Interviewer: The target is the HS6-type ribosomal protein (S12/L30/L7a) from Hathewaya: MCLIKLSIINPGGIVMFKKDSKKIIGVKQSIKALKNLESLSYVQVYVARDAAEKVIKPLLELAQNNTLDVIYIPTMQELGEICNIDVGAAAALILENNIIDL

The starting nanobody, numbered sequentially along its chain, is: QVQLVESGGGLVQAGGSLRLSCAASGSISSDAVRGWYRQAPGKQRELVAAILSSGRIIYADSVKGRFTLSRDNAKNTVYLQMNSLKPEDTAVYYCNVLQDREYWGQGTQVTVSS

Predicted structure:
């Protein structure tokens, strides 16, 4: 219901959701997104070095299985700050914007 | 529609200094995160330094005290001053802007000989 407003108001709703959804925060959400996205060509995987190995391991395995590079940030606090959120993050997916994608 | 161009890389002896520049074309949001990452052969890309949306600057532990990130808003450019360079700093250095989307430069090679 609430998503209907965004789709109706914005004729390029798919583009607006893509622009508004440039980040996927958290290990579980990142795993879910990697399994369901149609293309991983412009997805960058970010991981905090101080995240618990047990928590992050399934995401790292999935990234490796999909031949995705992983970018390391020193701490969960700093990854959260890079993602512009008030809490730390163990992992995130971020869309890389390049000429081909647009 | 942001394009990023790195410059200032090259070959330098251990203990030397280099200054990397990242000039941006297009609009950079005031709350954009701007910084530098590096990737050595056979390793994953890692953060070197970034200016956060708050204006706070963060550094990887391996470069703290040796590298300084700064910006010149009039030139739309971010600089990475690299001092006391070590062979393990050898990598391709990429500048990055995160705002509406993530933007990367093409990279500039830094090689530190022993």
């Amino acid at each position: 219901m609430c998503l209907i407003k965004l789709s109706i108001i914005n004729p390029g709703g798919i583009v607006m959701f893509k622009k508004d959804s440039k980040k996927i925060i958290g290990v579980k959400q990142s795993i879910k997104a990697l399994k369901n996205l149609e293309s991983l060509s412009y997805v960058q995987v970010y991981v905090a070095r101080d995240a618990a190995e047990k928590v992050i391991k399934p995401l790292l395995e999935l990234a490796q299985n999909n031949t995705l590079d992983v970018i390391y940030i020193p701490t969960m606090q700093e990854l959260g700050e890079i993602c512009n959120i008030d809490v730390g993050a163990a992992a995130a997916l971020i869309l890389e914007n390049n000429i081909i994608d647009l | 529609q942001v394009q990023l161009v790195e410059s200032g890389g090259g070959l330098v002896q251990a203990g030397g200094s280099l200054r990397l520049s990242c000039a941006a074309s297009g609009s950079i949001s005031s709350d954009a995160v701007r910084g530098w990452y590096r990737q050595a052969p056979g390793k994953q890309r890692e953060l070197v330094a970034a200016i956060l949306s708050s204006g706070r600057i963060i550094y990887a532990d391996s470069v703290k005290g040796r590298f300084t990130l700064s910006r010149d808003n009039a030139k739309n450019t971010v600089y990475l001053q690299m001092n006391s360079l070590k062979p393990e700093d050898t990598a391709v250095y990429y500048c990055n802007v995160l705002q509406d989307r993530e933007y990367w430069g093409q990279g500039t090679q830094v090689t530190v000989s022993s």

Designer: All structures and outcomes here are computed predictions, with no experimental check.

Interviewer: What does L to F at position 98 of the binder do?

Designer: L98, in CDR3, rests against the target's K23 and I94. With phenylalanine, predicted affinity falls. The mutant has no reliable modelled pose, so I can only infer that the ring is too bulky for the space leucine fills.

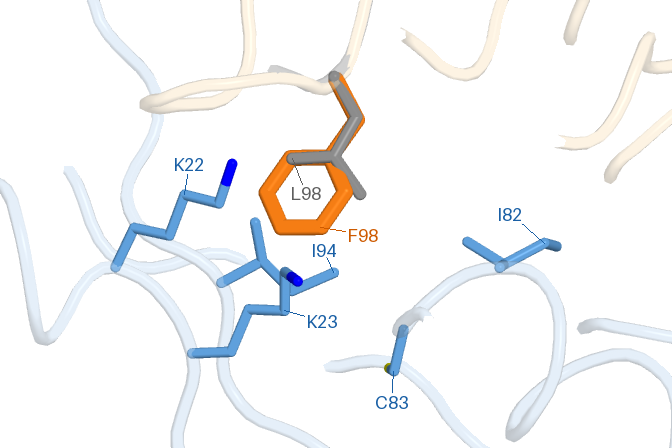
L to F at position 98 is overlaid on the earlier pose near target K23 and I94, with the old side chain gray, the new one orange and target residues blue. The close-ups each come from a single predicted structure, whose polar contacts are dashed; the text counts only contacts that most of the models share.

Interviewer: How about N to V at position 96 with R to F at position 101?

Designer: Both are in CDR3, where N96 grazes the target's Y46 and R101 brushes its K22, L95 and N97. Predicted binding is reduced. No dependable pose emerges, and those faint original contacts don't reveal which mutation is responsible.

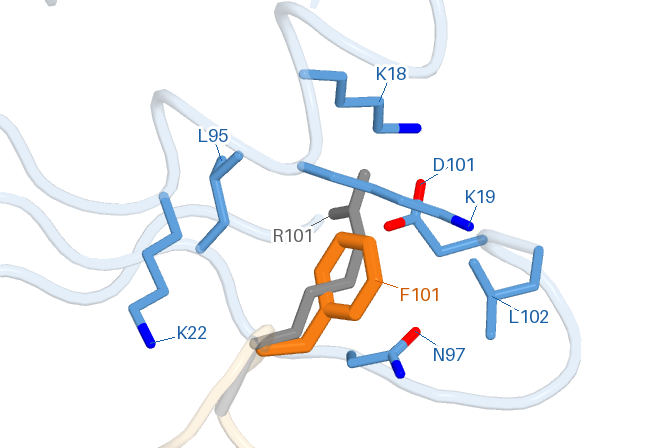
R to F at position 101 is overlaid on the earlier pose near target K22, L95 and N97.

Interviewer: And R to K at position 56 with I to K at position 58?

Designer: In CDR2, R56 forms a salt bridge with the target's E81, while I58 lies against its E78 and I82. The pair is computed to be unfavorable, and the binder's placement becomes uncertain. Even near glutamates, lysines may replace neither arginine's geometry nor isoleucine's hydrophobic packing.

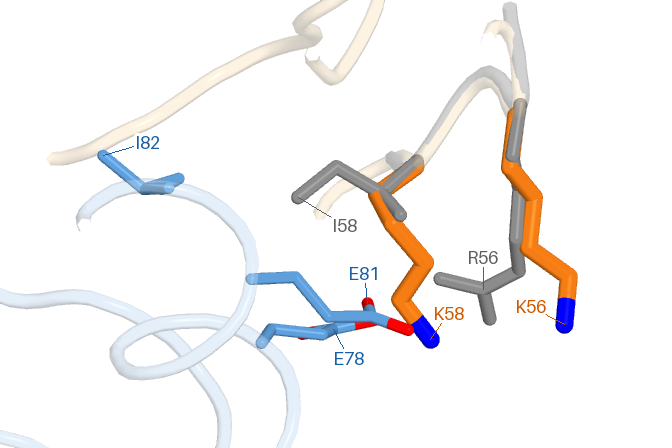
R to K at position 56 and I to K at position 58 are overlaid on the earlier pose beside target E78, E81 and I82.

Interviewer: What happens with L to P at position 98?

Designer: This replaces the leucine touching the target's K23 and I94. Predicted affinity is lower, with no trustworthy pose. Proline probably reaches less far toward I94, and it may also distort the loop here.

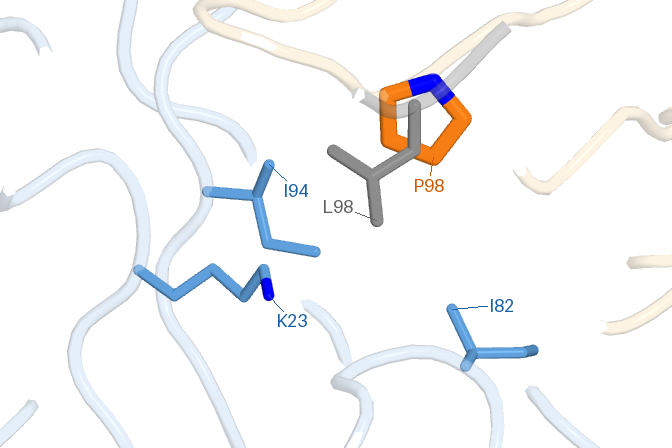
L to P at position 98 is overlaid on the earlier pose near target K23, I82 and I94.

Interviewer: Take I to V at position 58, Y to L at position 59 and N to S at position 96.

Designer: I58 packs against the target's E78 and I82, while Y59 and N96 just reach its P74 and Y46, respectively. Predicted affinity falls, so the starting design remains the running best. The pose is unresolved. All three side chains shrink, which may cost packing, but their effects can't be separated.

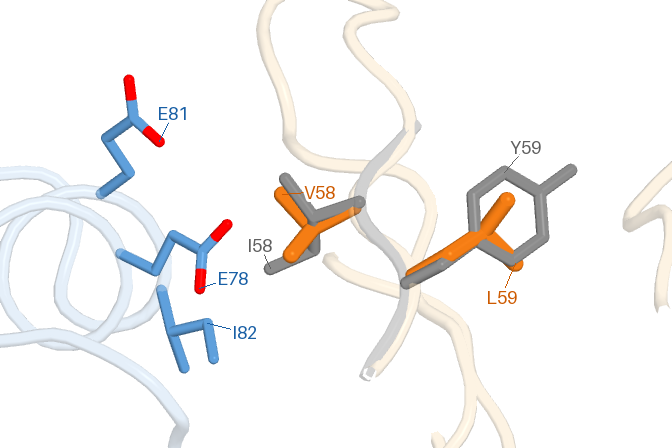
I to V at position 58 and Y to L at position 59 are overlaid on the earlier pose near target E78, E81 and I82.

Interviewer: What about S to P at position 53?

Designer: S53, in CDR2, hydrogen-bonds to the target's N84. Predicted affinity rises, and this mutant becomes the running best. The pose shifts and P53 makes no lasting target contact, so its contacts don't explain the gain. Proline may hold the loop in a useful shape.

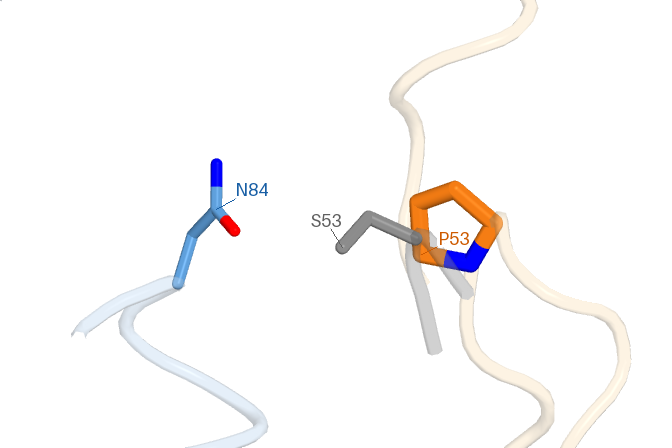
S to P at position 53 is shown with target N84.

Interviewer: With P53 in place, what does L to E at position 52 do?

Designer: L52, also in CDR2, sits against the target's E81 and I82. Predicted affinity is far lower, and no convincing pose is found. Glutamate likely gives up hydrophobic contact with I82 while putting a negative charge beside E81.

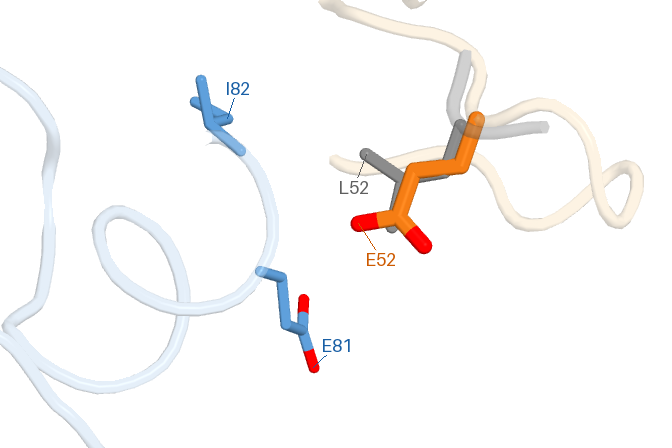
L to E at position 52 is overlaid on the earlier pose beside target E81 and I82.

Interviewer: How does R to Y at position 101 fare with E to P at position 102?

Designer: In CDR3, R101 skims the target's K22 and E96. E102 hydrogen-bonds to the target's Y46 and leans on that ring and on I94. Predicted binding is improved, and both mutations join the running best.

In a shifted pose, Y101 meets the target's K22 and N97, and P102 covers its I94, L95 and E96. The binder's R56 gains a salt bridge to target E78, and framework W104 packs against and hydrogen-bonds to target Q44. This reseating plausibly outweighs the lost bond, though neither mutation can take the credit alone.

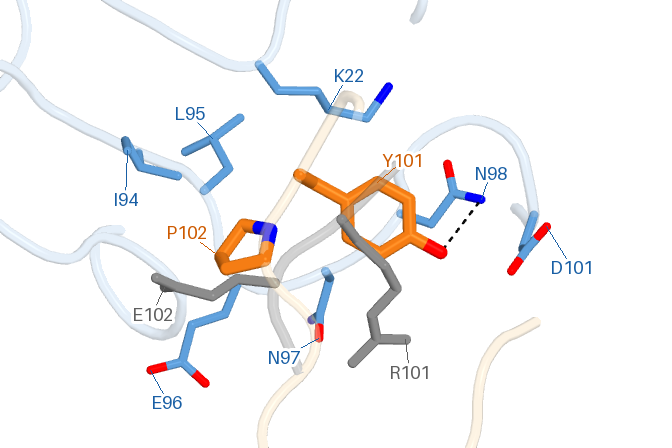
R to Y at position 101 and E to P at position 102 are shown with target K22, I94, L95, E96 and N97.

Interviewer: Consider L to N at position 52, D to F at position 100 and P to R at position 102.

Designer: L52 contacts the target's E81 and I82, D100 grazes its K22, and P102 lies on its I94, L95 and E96. Predicted affinity falls sharply, leaving no credible pose. Putting polar side chains at two nonpolar packing positions is a likely cause, although F100 may contribute.

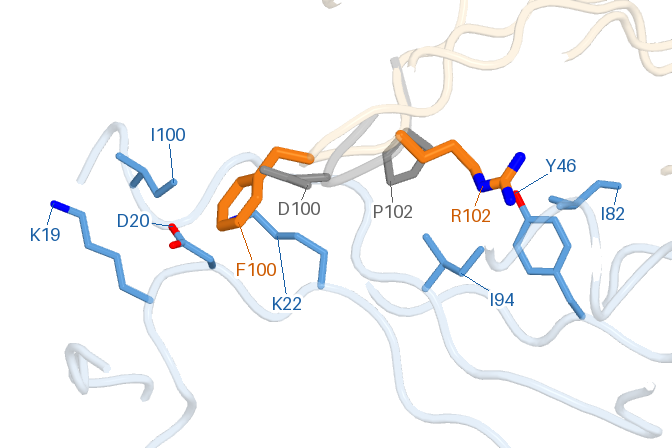
D to F at position 100 and P to R at position 102 are overlaid on the earlier pose near target K22, Y46 and I94.

Interviewer: And V to I at position 33?

Designer: V33, in CDR1, touches the target's I82. The mutation is computed to be unfavorable. I33 keeps that contact, but the binder's framework Y37 loses its packing on target I73. The added methyl group may nudge the neighboring surfaces apart.

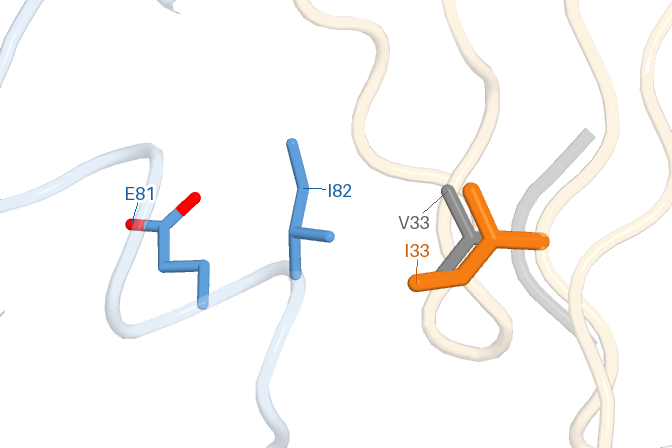
V to I at position 33 is shown with target E81 and I82.

Interviewer: What comes of R to G at position 56 with L to R at position 98?

Designer: R56 pairs with the target's E78 and E81, and L98 rests on its I94. Predicted binding is greatly reduced. There is no reliable pose to inspect, but removing the salt bridges and placing a charge against I94 could each be costly.

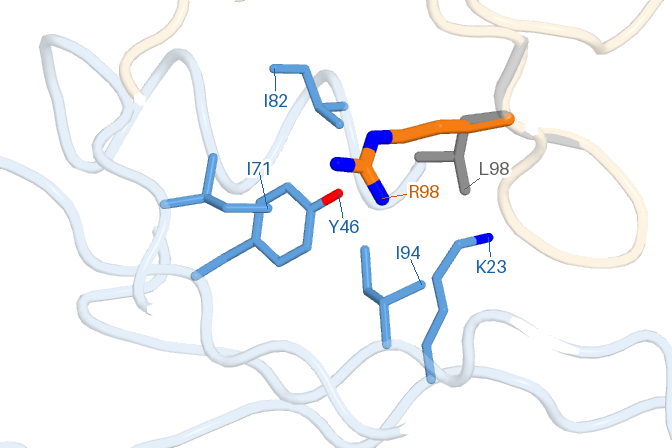
L to R at position 98 is overlaid on the earlier pose near target K23, Y46 and I94.

Interviewer: How about I to L at position 58 with Y to T at position 101?

Designer: I58 sits on the target's E78 and I82, and Y101 on its K22 and N97. This mutant's predicted affinity is lower. L58 keeps the same partners, while T101 touches target E96 and hydrogen-bonds to the backbone of target L95. However, the binder's R56 loses its salt bridge to E78, which may outweigh the new bond.

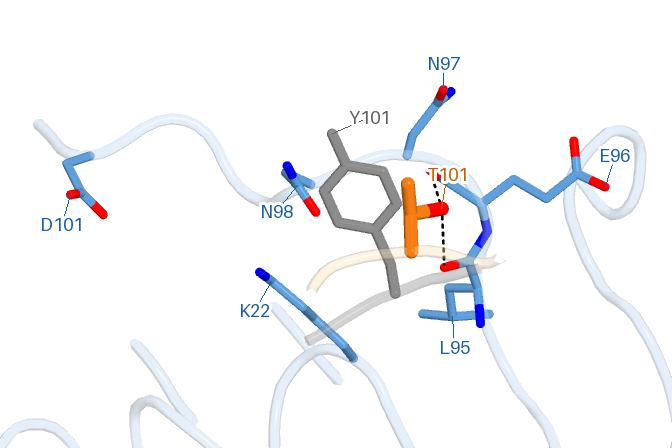
Y to T at position 101 is shown with target K22, L95, E96 and N97.

Interviewer: What does L to I at position 98 do?

Designer: The leucine lies against the target's I94. With its isomer, predicted affinity falls. I98 still reaches I94, and the binder's Y101 and P102 gain contacts with target E96 and Q44, respectively. But P102 leaves target L95, and the bridge from R56 to target E78 is lost. Branching closer to the backbone may alter the fit; together with phenylalanine and proline, this suggests that leucine's particular shape matters.

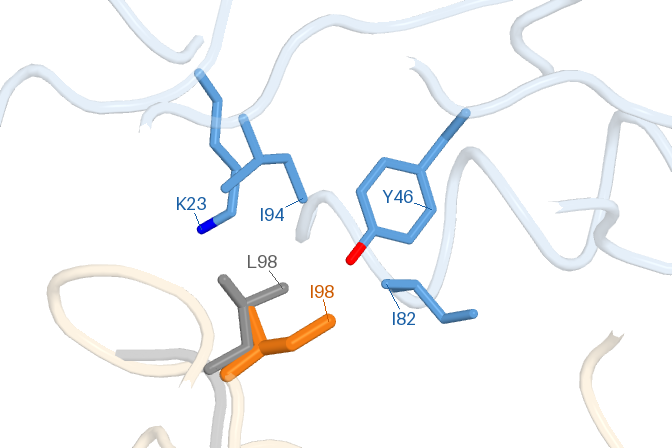
L to I at position 98 is shown with target K23, Y46, I82 and I94.

Interviewer: Take R to M at position 34, D to E at position 100 and Y to R at position 101.

Designer: R34, in CDR1, has no persistent target contact. D100 brushes the target's K22, and Y101 packs against its K22 and N97. Predicted affinity is higher, so all three enter the running best. M34 also lacks a stable contact, E100 makes a backbone hydrogen bond to K22, and R101 lies along K22 and target E96. The new bond may help, as might an indirect effect of M34, but neither is isolated.

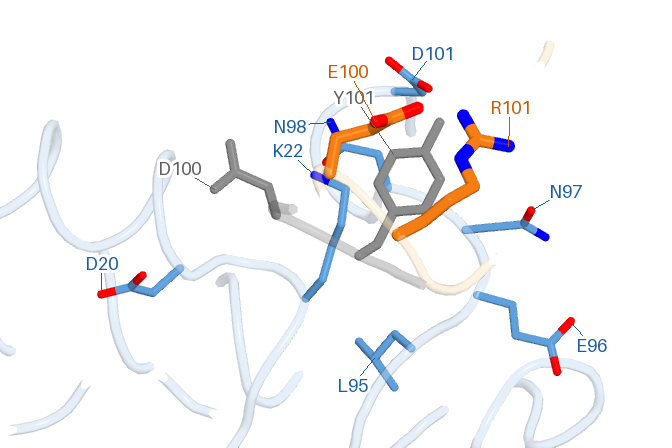
D to E at position 100 and Y to R at position 101 are shown with target K22, E96 and N97.

Interviewer: What about E to G at position 100, R to K at position 101 and P to F at position 102?

Designer: E100 has that bond to the target's K22, R101 touches its K22 and E96, and P102 covers its I94, L95 and E96. Predicted binding is essentially unchanged, and the running best stays. The pose is different, though: F102 packs against target I14, P74 and E78, G100 grazes R49 and P74, and K101 grazes P74. The new contacts may roughly compensate for the old.

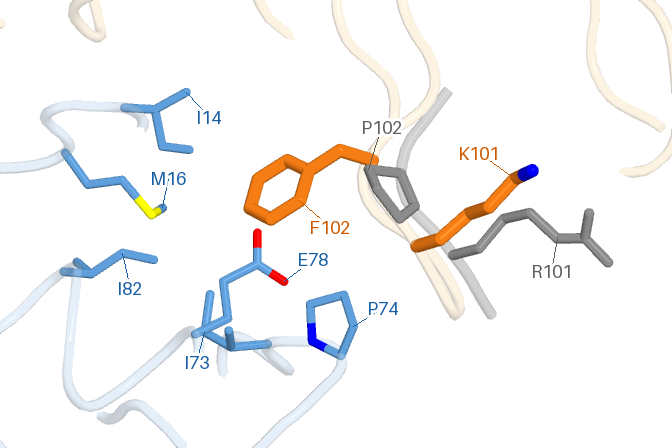
R to K at position 101 and P to F at position 102 are shown near target I14, P74 and E78, with the old binder overlaid on the new pose.

Interviewer: And Y to K at position 59?

Designer: Y59, in CDR2, makes only glancing contact with the target's P74. Predicted affinity is much lower. K59 touches P74 just as lightly, so the contacts don't explain it. Perhaps the tyrosine supports the binder's own structure.

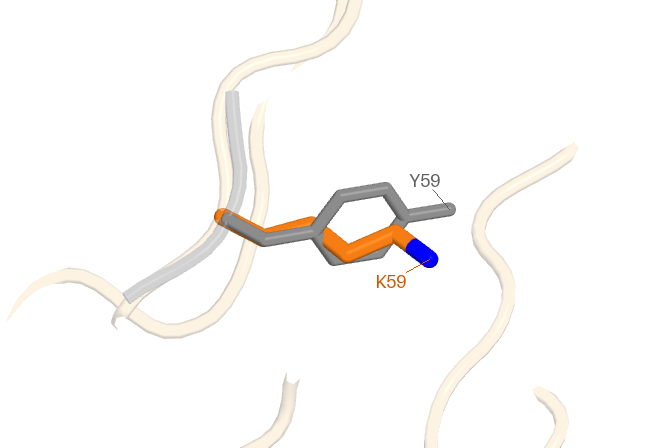
Y to K at position 59 is shown, with no target residue close enough to draw.

Interviewer: What happens with P to I at position 102?

Designer: P102 rests on the target's I94, L95 and E96. Isoleucine is computed to be unfavorable. The binder adopts a different pose, with I102 against target P74 and E78. Since the mutant carrying F102 also moves, proline may help keep this version of CDR3 beside I94.

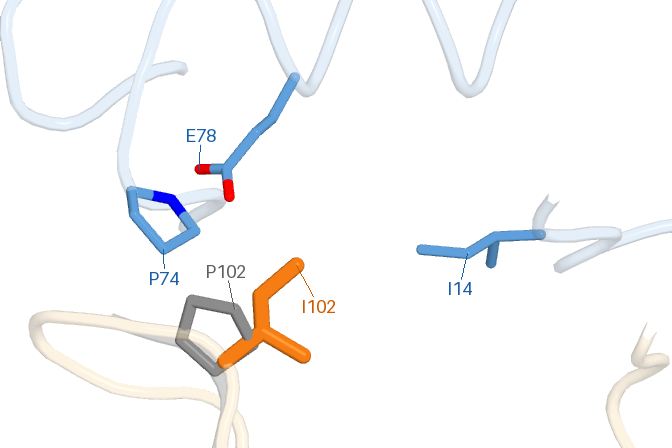
P to I at position 102 is shown near target I14, P74 and E78, with the old binder overlaid on the new pose.

Interviewer: How does R to N at position 101 fare?

Designer: R101 lies along the target's K22 and E96. Predicted affinity rises, making this the running best. N101 packs against target E96 and N97 and hydrogen-bonds to the N97 backbone, while the binder's P102 trades target L95 for target Q44. The short amide may suit that stretch of chain. A backbone bond alone seems insufficient, since the mutant with T101 also makes one.

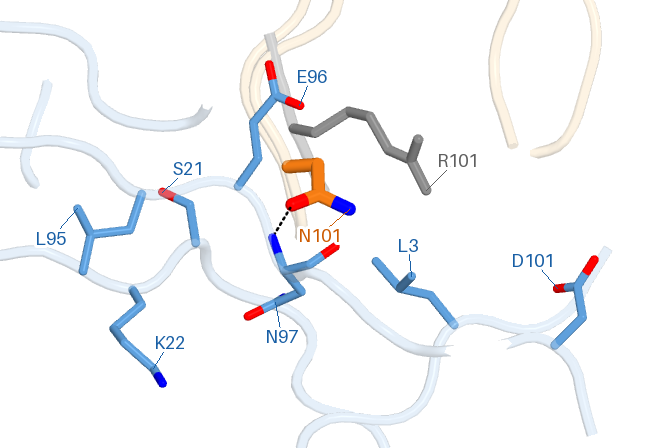
R to N at position 101 is shown with target K22, L95, E96 and N97.

Interviewer: Which design is best overall?

Designer: The one carrying M34, P53, E100, N101 and P102, with a confidently modelled interface and far higher predicted affinity than the start: QVQLVESGGGLVQAGGSLRLSCAASGSISSDAVMGWYRQAPGKQRELVAAILPSGRIIYADSVKGRFTLSRDNAKNTVYLQMNSLKPEDTAVYYCNVLQENPYWGQGTQVTVSS

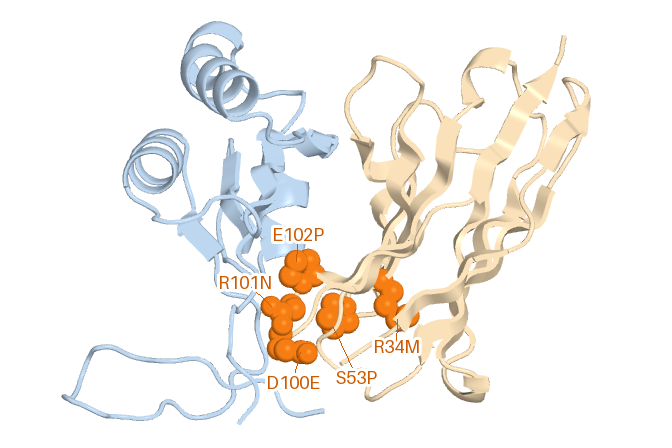
The whole final complex is shown with the target pale blue, the binder pale orange and side chains that differ from the start as orange spheres.

Interviewer: What does this target want from a binder?

Designer: The predictions favor a framework lying along the target's V70 to P74. The binder's R45 and L47 make backbone hydrogen bonds with target Y72, its Y37, Q44 and W104 pack alongside, and its E46 pairs with target R49. No mutant tests those positions.

In CDR2, they favor leucine at 52 and isoleucine at 58 against the target's helical I82, arginine at 56 for its E78 and E81, proline at 53 and tyrosine at 59. In CDR3, they favor leucine at 98 and proline at 102 on target I94, with asparagine at 101 reaching the backbone of target N97.

They disfavor an acid at binder position 52, lysine at 59, the bulkier isoleucine at 33 and every replacement tried at 98. Even a conservative mutation can keep its own contact while disturbing others and lowering predicted affinity.